# A minibinder for a Croceicoccus peptidoglycan DD-metalloendopeptidase family protein

The surface this binder covers combines the target's greasy N-terminal stretch with a patch of strands and loops rich in arginine. The target is a peptidoglycan DD-metalloendopeptidase family protein from Croceicoccus, possibly just one domain of it. All structures and outcomes here are computed predictions, not laboratory measurements.

Target: MRGVVILLVSLSMPLASAAGSGASAAEPPGHGPAPRDRDTAANRRLPVEGTILSAYHARDAAGLRNPGVTIAARASAPVIAPRAGEIAFAGPFRGHGMVVIIRHPARLTSVIAGLGELAVVPGQPVGRGALLGRAGGDPARIFYQIRCDGRPIDPLRVSEGEDR

Starting binder, 86 residues: MKKDFNIIIGILADNKEDKKEVIKEIRKIYKEFGFKYDDELDGSYPLKNATDEELKEFKKKVVKLAIKSIKEGKIKSLLLFIDELD

In silico complex, binder last:
Amino acid sequence: MRGVVILLVSLSMPLASAAGSGASAAEPPGHGPAPRDRDTAANRRLPVEGTILSAYHARDAAGLRNPGVTIAARASAPVIAPRAGEIAFAGPFRGHGMVVIIRHPARLTSVIAGLGELAVVPGQPVGRGALLGRAGGDPARIFYQIRCDGRPIDPLRVSEGEDR
Amino acid sequence: MKKDFNIIIGILADNKEDKKEVIKEIRKIYKEFGFKYDDELDGSYPLKNATDEELKEFKKKVVKLAIKSIKEGKIKSLLLFIDELD
Repeated sequence: MRGVVILLVSLSMPLASAAGSGASAAEPPGHGPAPRDRDTAANRRLPVEGTILSAYHARDAAGLRNPGVTIAARASAPVIAPRAGEIAFAGPFRGHGMVVIIRHPARLTSVIAGLGELAVVPGQPVGRGALLGRAGGDPARIFYQIRCDGRPIDPLRVSEGEDR
Repeated sequence: MKKDFNIIIGILADNKEDKKEVIKEIRKIYKEFGFKYDDELDGSYPLKNATDEELKEFKKKVVKLAIKSIKEGKIKSLLLFIDELD
């Protein structure tokens, strides 16, 4: 068995659901046919439809850079696999809802946090676009990180195998 | 025998300066084992070439730091995920 070690250490409250200001983040304007995922340059690489609250390498108040991207999504938005792979972890991370970690080919790994429901279990193979679960919270915030050779990379500027 | 590992550490904290302090302590643990890390990224640590025994001891130190940091109110929780890369 691989040396998968997963430890969640927590003493305190779940992450507070902030007031729904994030829910007003950027629905596409107008009604018309809403070509949602096709209208943004980055949407096909992301596990959830929504607005980027914190981009890759964006600094927080303490000056730390985001190793992934944080996305404001609708409550219960479907969360999908950005690439085919195998579920390495699927379970709770107290205060952040549920976390999914996916092993992909070519030494890529996805980490997705902030789910409120899981539709997958560890060991499960998934194809690109497979339902992983649904976003938790109201407003919902999904964290997504993709790693190459164990190093975080910009999810919006994916590897040669995806964008060339 | 040394293997390549994917080390993922997720930290939940309300106070960003406290989170940064805990990240600095994790980096000290990385240095103790000769593991490289990216000093610009929040809580993310690169692939580590290590033995199974080195990772076992590394895990013990990270868990101890996590428990201490939670008791001190600096962080709410920590996820440590370690997986062997092919």

Each design changes the best design so far, initially the starting binder, and is compared with it. Residues belong to the binder unless marked as the target's.

## I8→T + I70→V

Does I8→T + I70→V tend to improve or spoil binding? It is predicted to spoil it. In the first strand, I8 rests against target V111 and R147; threonine hydrogen-bonds to that arginine but leaves the valine. In the second helix, V70 keeps the same target neighbours, V9, S10 and L11. Both changes trim hydrophobic surface, which may be the cost.

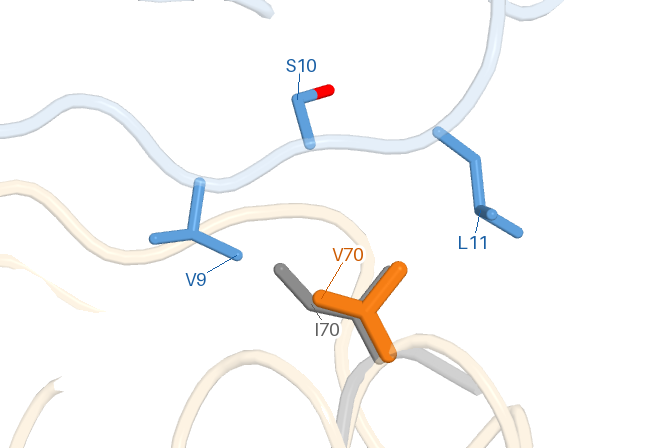
I70→V beside target V9, S10 and L11, with the old side chain gray, the new one orange and target residues blue. Throughout, dashed lines are the polar contacts of just the one model drawn; the text counts only contacts that most of the models share.

## Y45→F + L47→V + K59→A + L85→N

How would Y45→F + L47→V + K59→A + L85→N alter the interaction? It is expected to weaken it. Loop residue 45 trades a backbone hydrogen bond to target R147 for contact with target R151. V47 leaves target D149 and G150, N85 only grazes target D149, and position 59 stays marginal. N6 also loses its hydrogen bonds, so the cost may be shared.

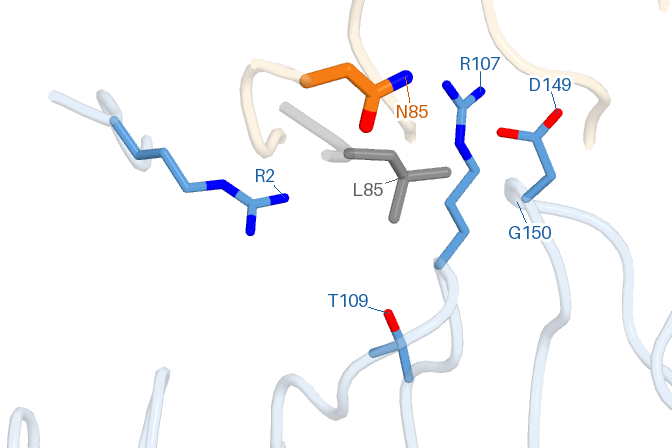
L85→N near target R2, R107 and D149.

## L80→E + F81→H

What does L80→E + F81→H do to affinity? Predicted affinity falls sharply, and the binder shifts position. In the third strand, L80 pairs backbone to backbone with target L7, a link glutamate loses. Of the hydrophobic target patch around F81 (V4, I6, A88, F89, I101), histidine keeps only I101. A charge in this greasy strand pairing is a plausible culprit.

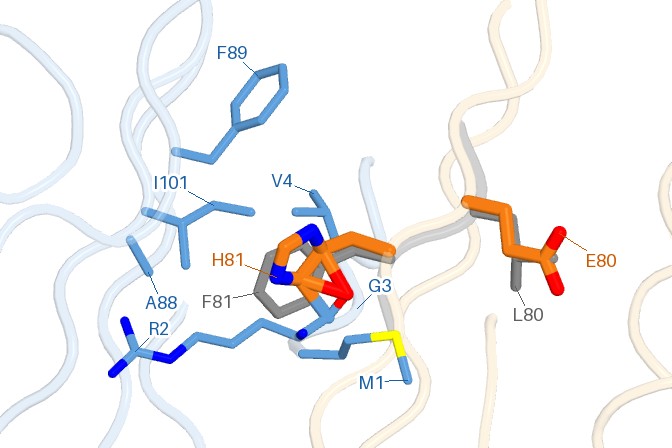
L80→E + F81→H near target V4, A88, F89 and I101.

## L12→I + D83→Q

Does L12→I + D83→Q affect how the binder binds? Not appreciably, by prediction. In the first strand, I12 keeps target G95 and H96 and adds F93. In the third, neutral Q83 gives up salt bridges to target R2 and R103 but still lies against R103. Gain and loss may cancel, or both may be small.

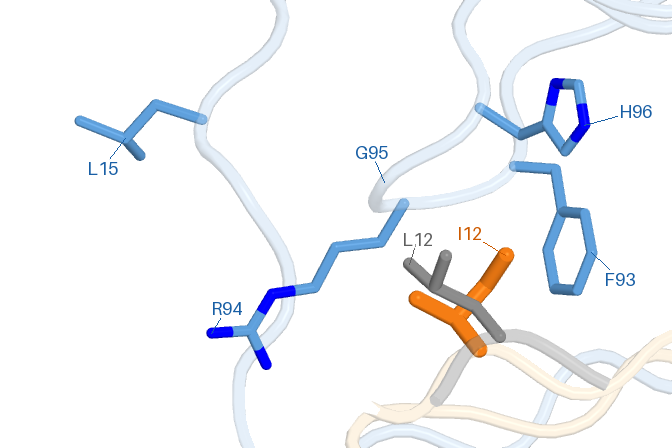
L12→I beside target F93, G95 and H96.

## I23→E + F81→Y

Is I23→E + F81→Y likely to help or hurt binding? It is predicted to hurt. Glutamate in the first helix loses a faint contact with target L64, and nearby K20 loses its hydrogen bond to target A62. Tyrosine keeps target A88 and I101 but not V4, I6 or F89. Neither change is tested alone, so the cause stays open.

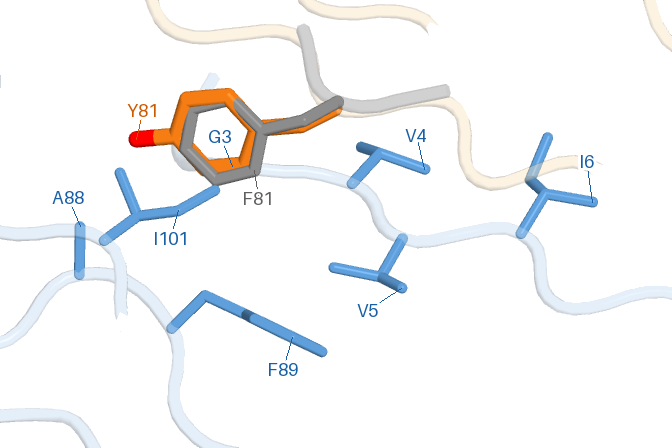
F81→Y near target I6, A88, F89 and I101.

## L47→V + K76→Y

How would L47→V + K76→Y shift the interaction? It would probably stay much the same in the model. The shorter V47, in the second strand, again leaves target D149 and G150, while K48 finds a salt bridge to that aspartate. Y76, like the lysine, only skims the target's N-terminal stretch. Leucine at 47 looks dispensable.

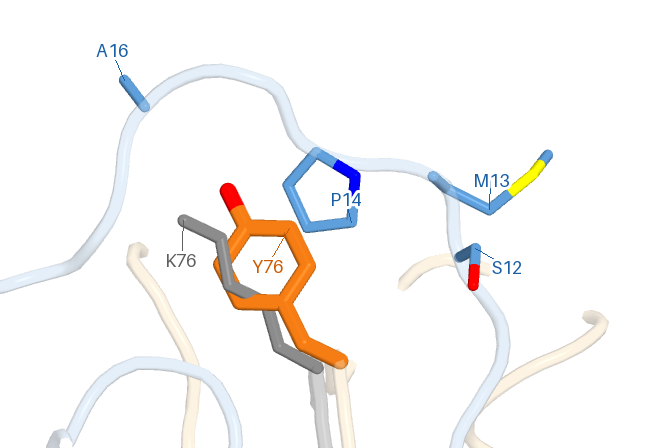
K76→Y near target S12, M13 and P14.

## E40→I + I82→K

What happens to affinity with E40→I + I82→K? Predicted affinity drops steeply, and no reliable bound arrangement emerges. Loop residue E40 holds target R65 by both backbone pairing and a salt bridge, and isoleucine cannot supply the charge. I82 pairs with target V5, where lysine would bring charge into a greasy strand. Either could be responsible.

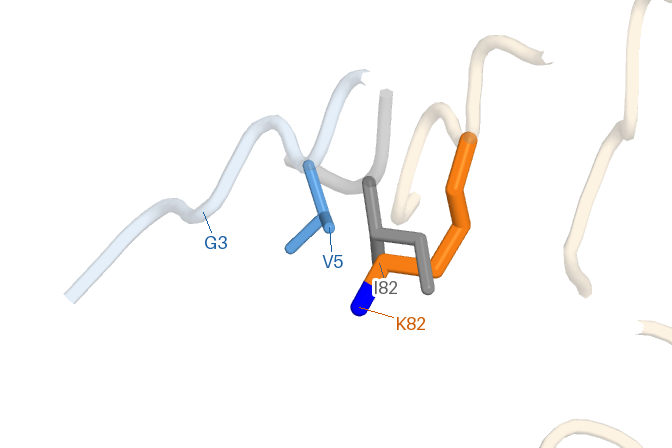
I82→K beside target G3 and V5.

## P46→Q + D83→Q

Does P46→Q + D83→Q make a difference to binding? It seems to: predicted binding weakens. Q46 lies against target R151 as proline does. Q83 again forfeits its salt bridges, this time hydrogen-bonding to target T109. Since D83→Q is tolerated alongside L12→I, losing proline's stiffening of the loop may matter, though the contacts cannot settle it.

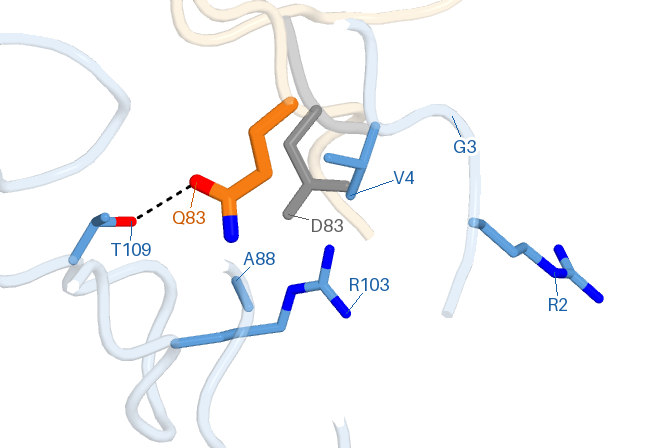
D83→Q near target R2, R103 and T109.

## D4→P + K16→R + A66→Q + L80→D

Does D4→P + K16→R + A66→Q + L80→D tend to improve or spoil binding? It is predicted to spoil it badly, leaving the binder's placement uncertain. Beforehand, D4 forms a salt bridge with target R107, K16 touches target D60, and A66 sits against target V9. Proline removes that bridge and glutamine may crowd the valine, but an acid at 80 is the recurring suspect.

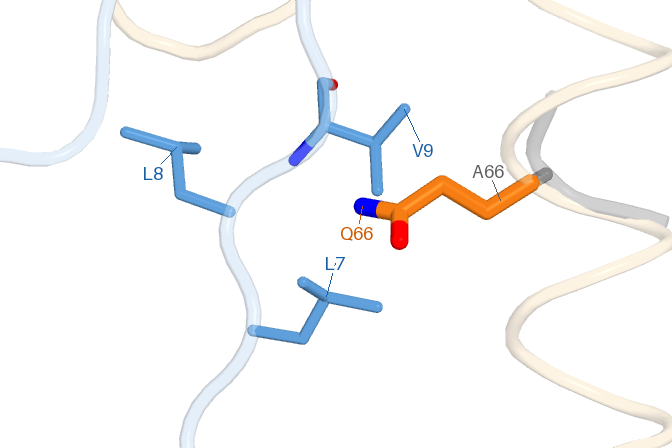
A66→Q laid onto the earlier design's pose, near target L7, L8 and V9.

## K20→V + L41→Q + D42→W + L47→D

How would K20→V + L41→Q + D42→W + L47→D alter the interaction? Little difference is expected. V20 loses the hydrogen bond to target A62, while loop residue Q41 gains hydrogen bonds to target Y56 and H57. W42 removes an acid near target D60 but loses backbone pairing with target R65. D47 leaves the interface. These trades apparently balance.

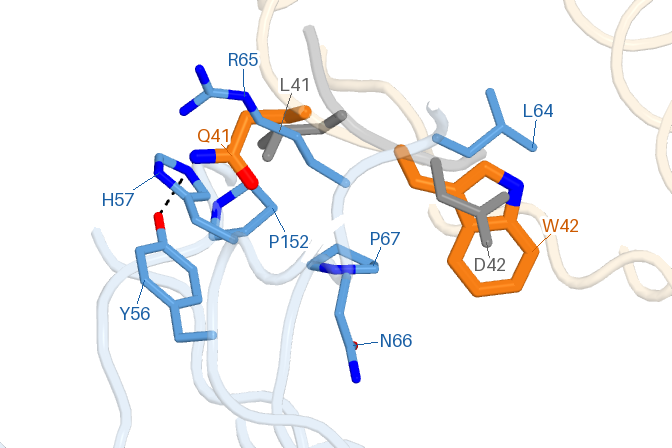
L41→Q + D42→W near target Y56, H57, L64 and R65.

## Y45→D + L47→Q + I82→F + L85→W

What does Y45→D + L47→Q + I82→F + L85→W do to affinity? Predicted affinity is greatly reduced, with no dependable complex to inspect. Bulky rings replace I82, which pairs with target V5, and L85, which touches target D149, and may not fit. Y45, whose backbone bonds to target R147, loses its ring. Position 47 is less suspect, having tolerated other residues.

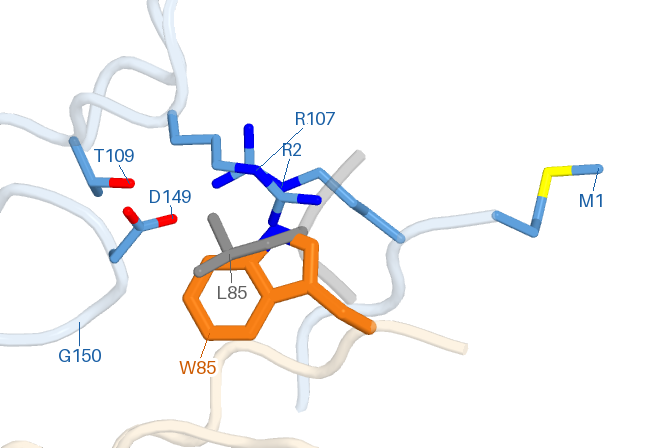
L85→W near target R2, R107 and D149.

## D4→A + Y45→L + L47→S + D83→P

Does D4→A + Y45→L + L47→S + D83→P affect binding? It does in the model, where binding weakens greatly. Losing both aspartates removes salt bridges to target R107, R2 and R103, and proline lacks the backbone NH that strands use to pair. L45 swaps its bond to target R147 for contact with R151, and S47 disengages. Lost charge pairing probably contributes.

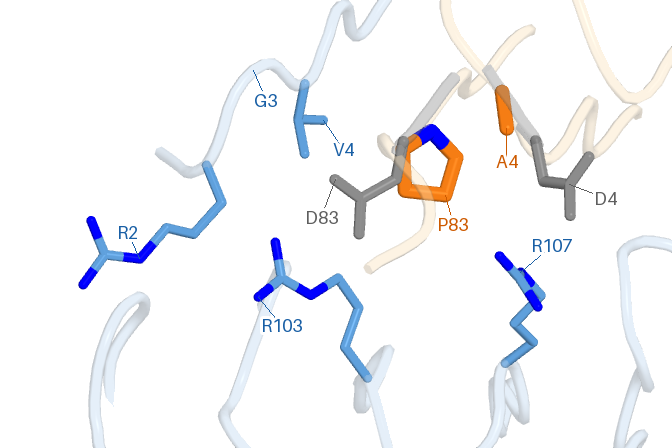
D4→A + D83→P near target R2, R103 and R107.

## N6→D + D42→E + K48→E + F81→H

Is N6→D + D42→E + K48→E + F81→H likely to help or hurt binding? It is predicted to help, and this becomes the best design so far. In the first strand, D6 replaces hydrogen bonds to target T109 and R147 with a salt bridge to R147. Position 48, previously unengaged, forms one with target R151. E42 keeps the aspartate's contacts, and H81 retains target A88 and I101.

Matching acids to arginines is the likeliest benefit, though no change is isolated. Histidine is evidently tolerated at 81, which points to L80→E in the earlier pair.

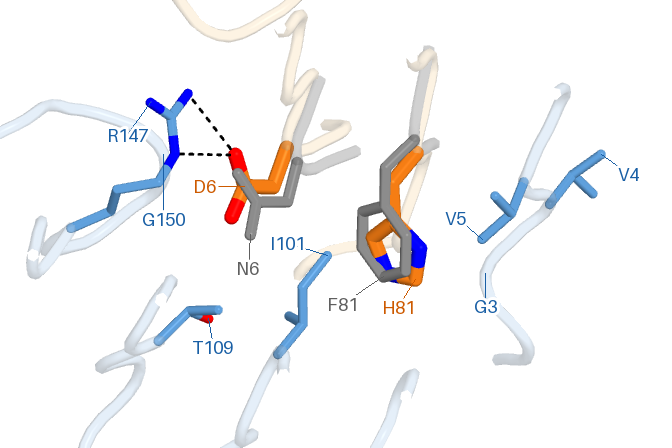
N6→D + F81→H near target I101, T109, R147 and G150.

## I7→V + E84→P

How would I7→V + E84→P shift the interaction? It is expected to stay about the same, so neither change is kept. Position 7 bonds to target R147 through its backbone, which valine does equally well. At the end of the third strand, P84 rests against target G3, where glutamate only brushes target M1.

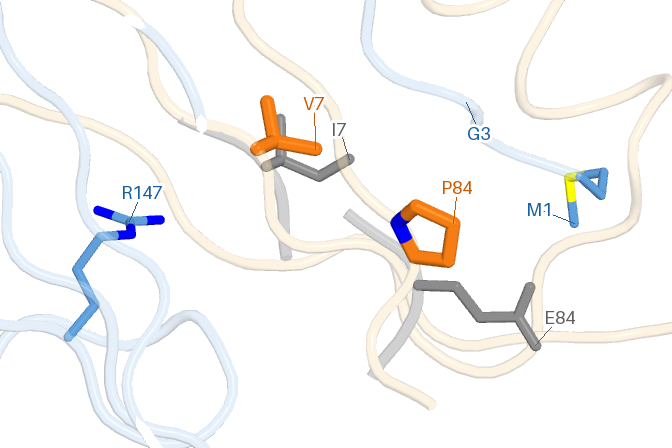
I7→V + E84→P near target M1, G3 and R147.

## K16→A + S44→G

What happens to affinity with K16→A + S44→G? Predicted affinity rises, and both changes are carried forward. K16 only skims the target around D60, whereas alanine settles against target A61. Nearby, E17 meets target A62 and K19 forms a salt bridge with target D60. G44 keeps the backbone bond to target R147. Smaller side chains may let the helix and loop sit closer.

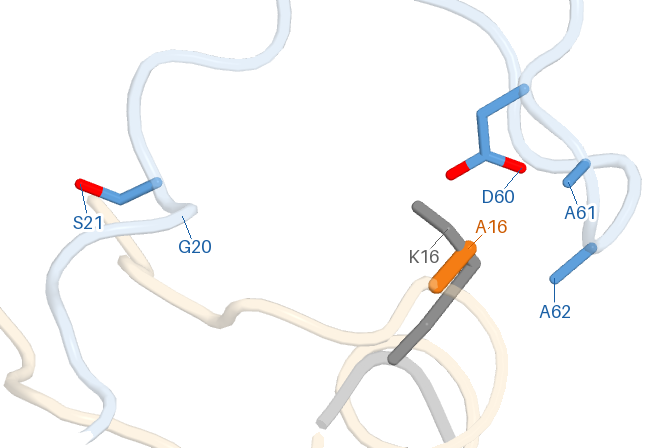
K16→A beside target D60, A61 and A62.

## I23→V + E40→D + S77→V + L78→K

Does I23→V + E40→D + S77→V + L78→K make a difference to binding? Yes: predicted binding weakens sharply and the binder moves. The shorter D40 keeps its salt bridge to target R59 but loses the one to R65. In the third strand, V77 leaves target F93, and charged K78 gives up leucine's hydrophobic contact with target L8. V23's firmer contact with target L64 apparently cannot compensate.

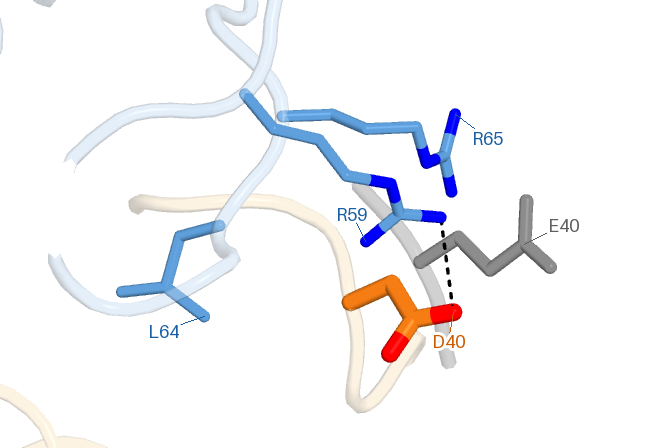
E40→D beside target R59, L64 and R65.

## I7→V + E84→P, with A16 and G44 present

Does I7→V + E84→P tend to improve or spoil binding in this background? It is predicted to do neither, and is not kept. V7 preserves the backbone bond to target R147. P84 loses glutamate's faint contacts with target R2 and G3, and D86 loses its salt bridge to target R2, at little apparent cost.

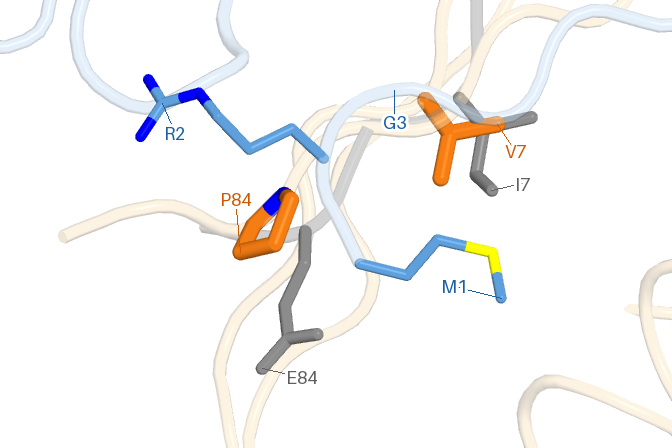
I7→V + E84→P near target M1, R2 and G3.

## The final design

The best design overall carries N6→D + K16→A + D42→E + S44→G + K48→E + F81→H. It is predicted to bind far better than the starting binder, with a confidently modelled interface.

Final binder: MKKDFDIIIGILADNAEDKKEVIKEIRKIYKEFGFKYDDELEGGYPLENATDEELKEFKKKVVKLAIKSIKEGKIKSLLLHIDELD

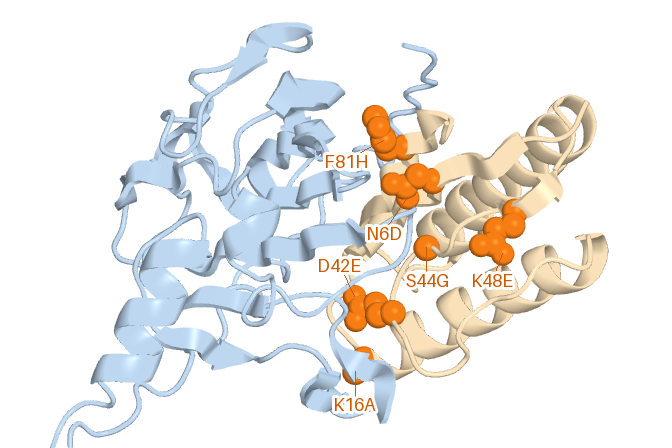
The final complex, with the target pale blue, the binder pale orange and side chains that differ from the start as orange spheres.

## What this target wants

The predictions favor a hydrophobic third strand running along the target's N-terminal stretch: L78 against target L8, with L80 and I82 paired to the target's backbone, finally at I6 and V4. In the first strand, they favor isoleucine at 8, against target I101, V111 and R147.

They also favor acids facing the target's arginines: D6 for R147, E40 for R59 and R65, E48 for R151 and, less certainly, D83 for R103. Small residues suit 16 and 44, and tyrosine appears preferable at 45. Positions 7, 47, 76 and 84 accept some variation.

The changes to avoid are charge at 78, 80 or 82, bulky rings at 82 and 85, and replacing D4 or E40. Because changes always come in groups, each of these preferences remains an inference.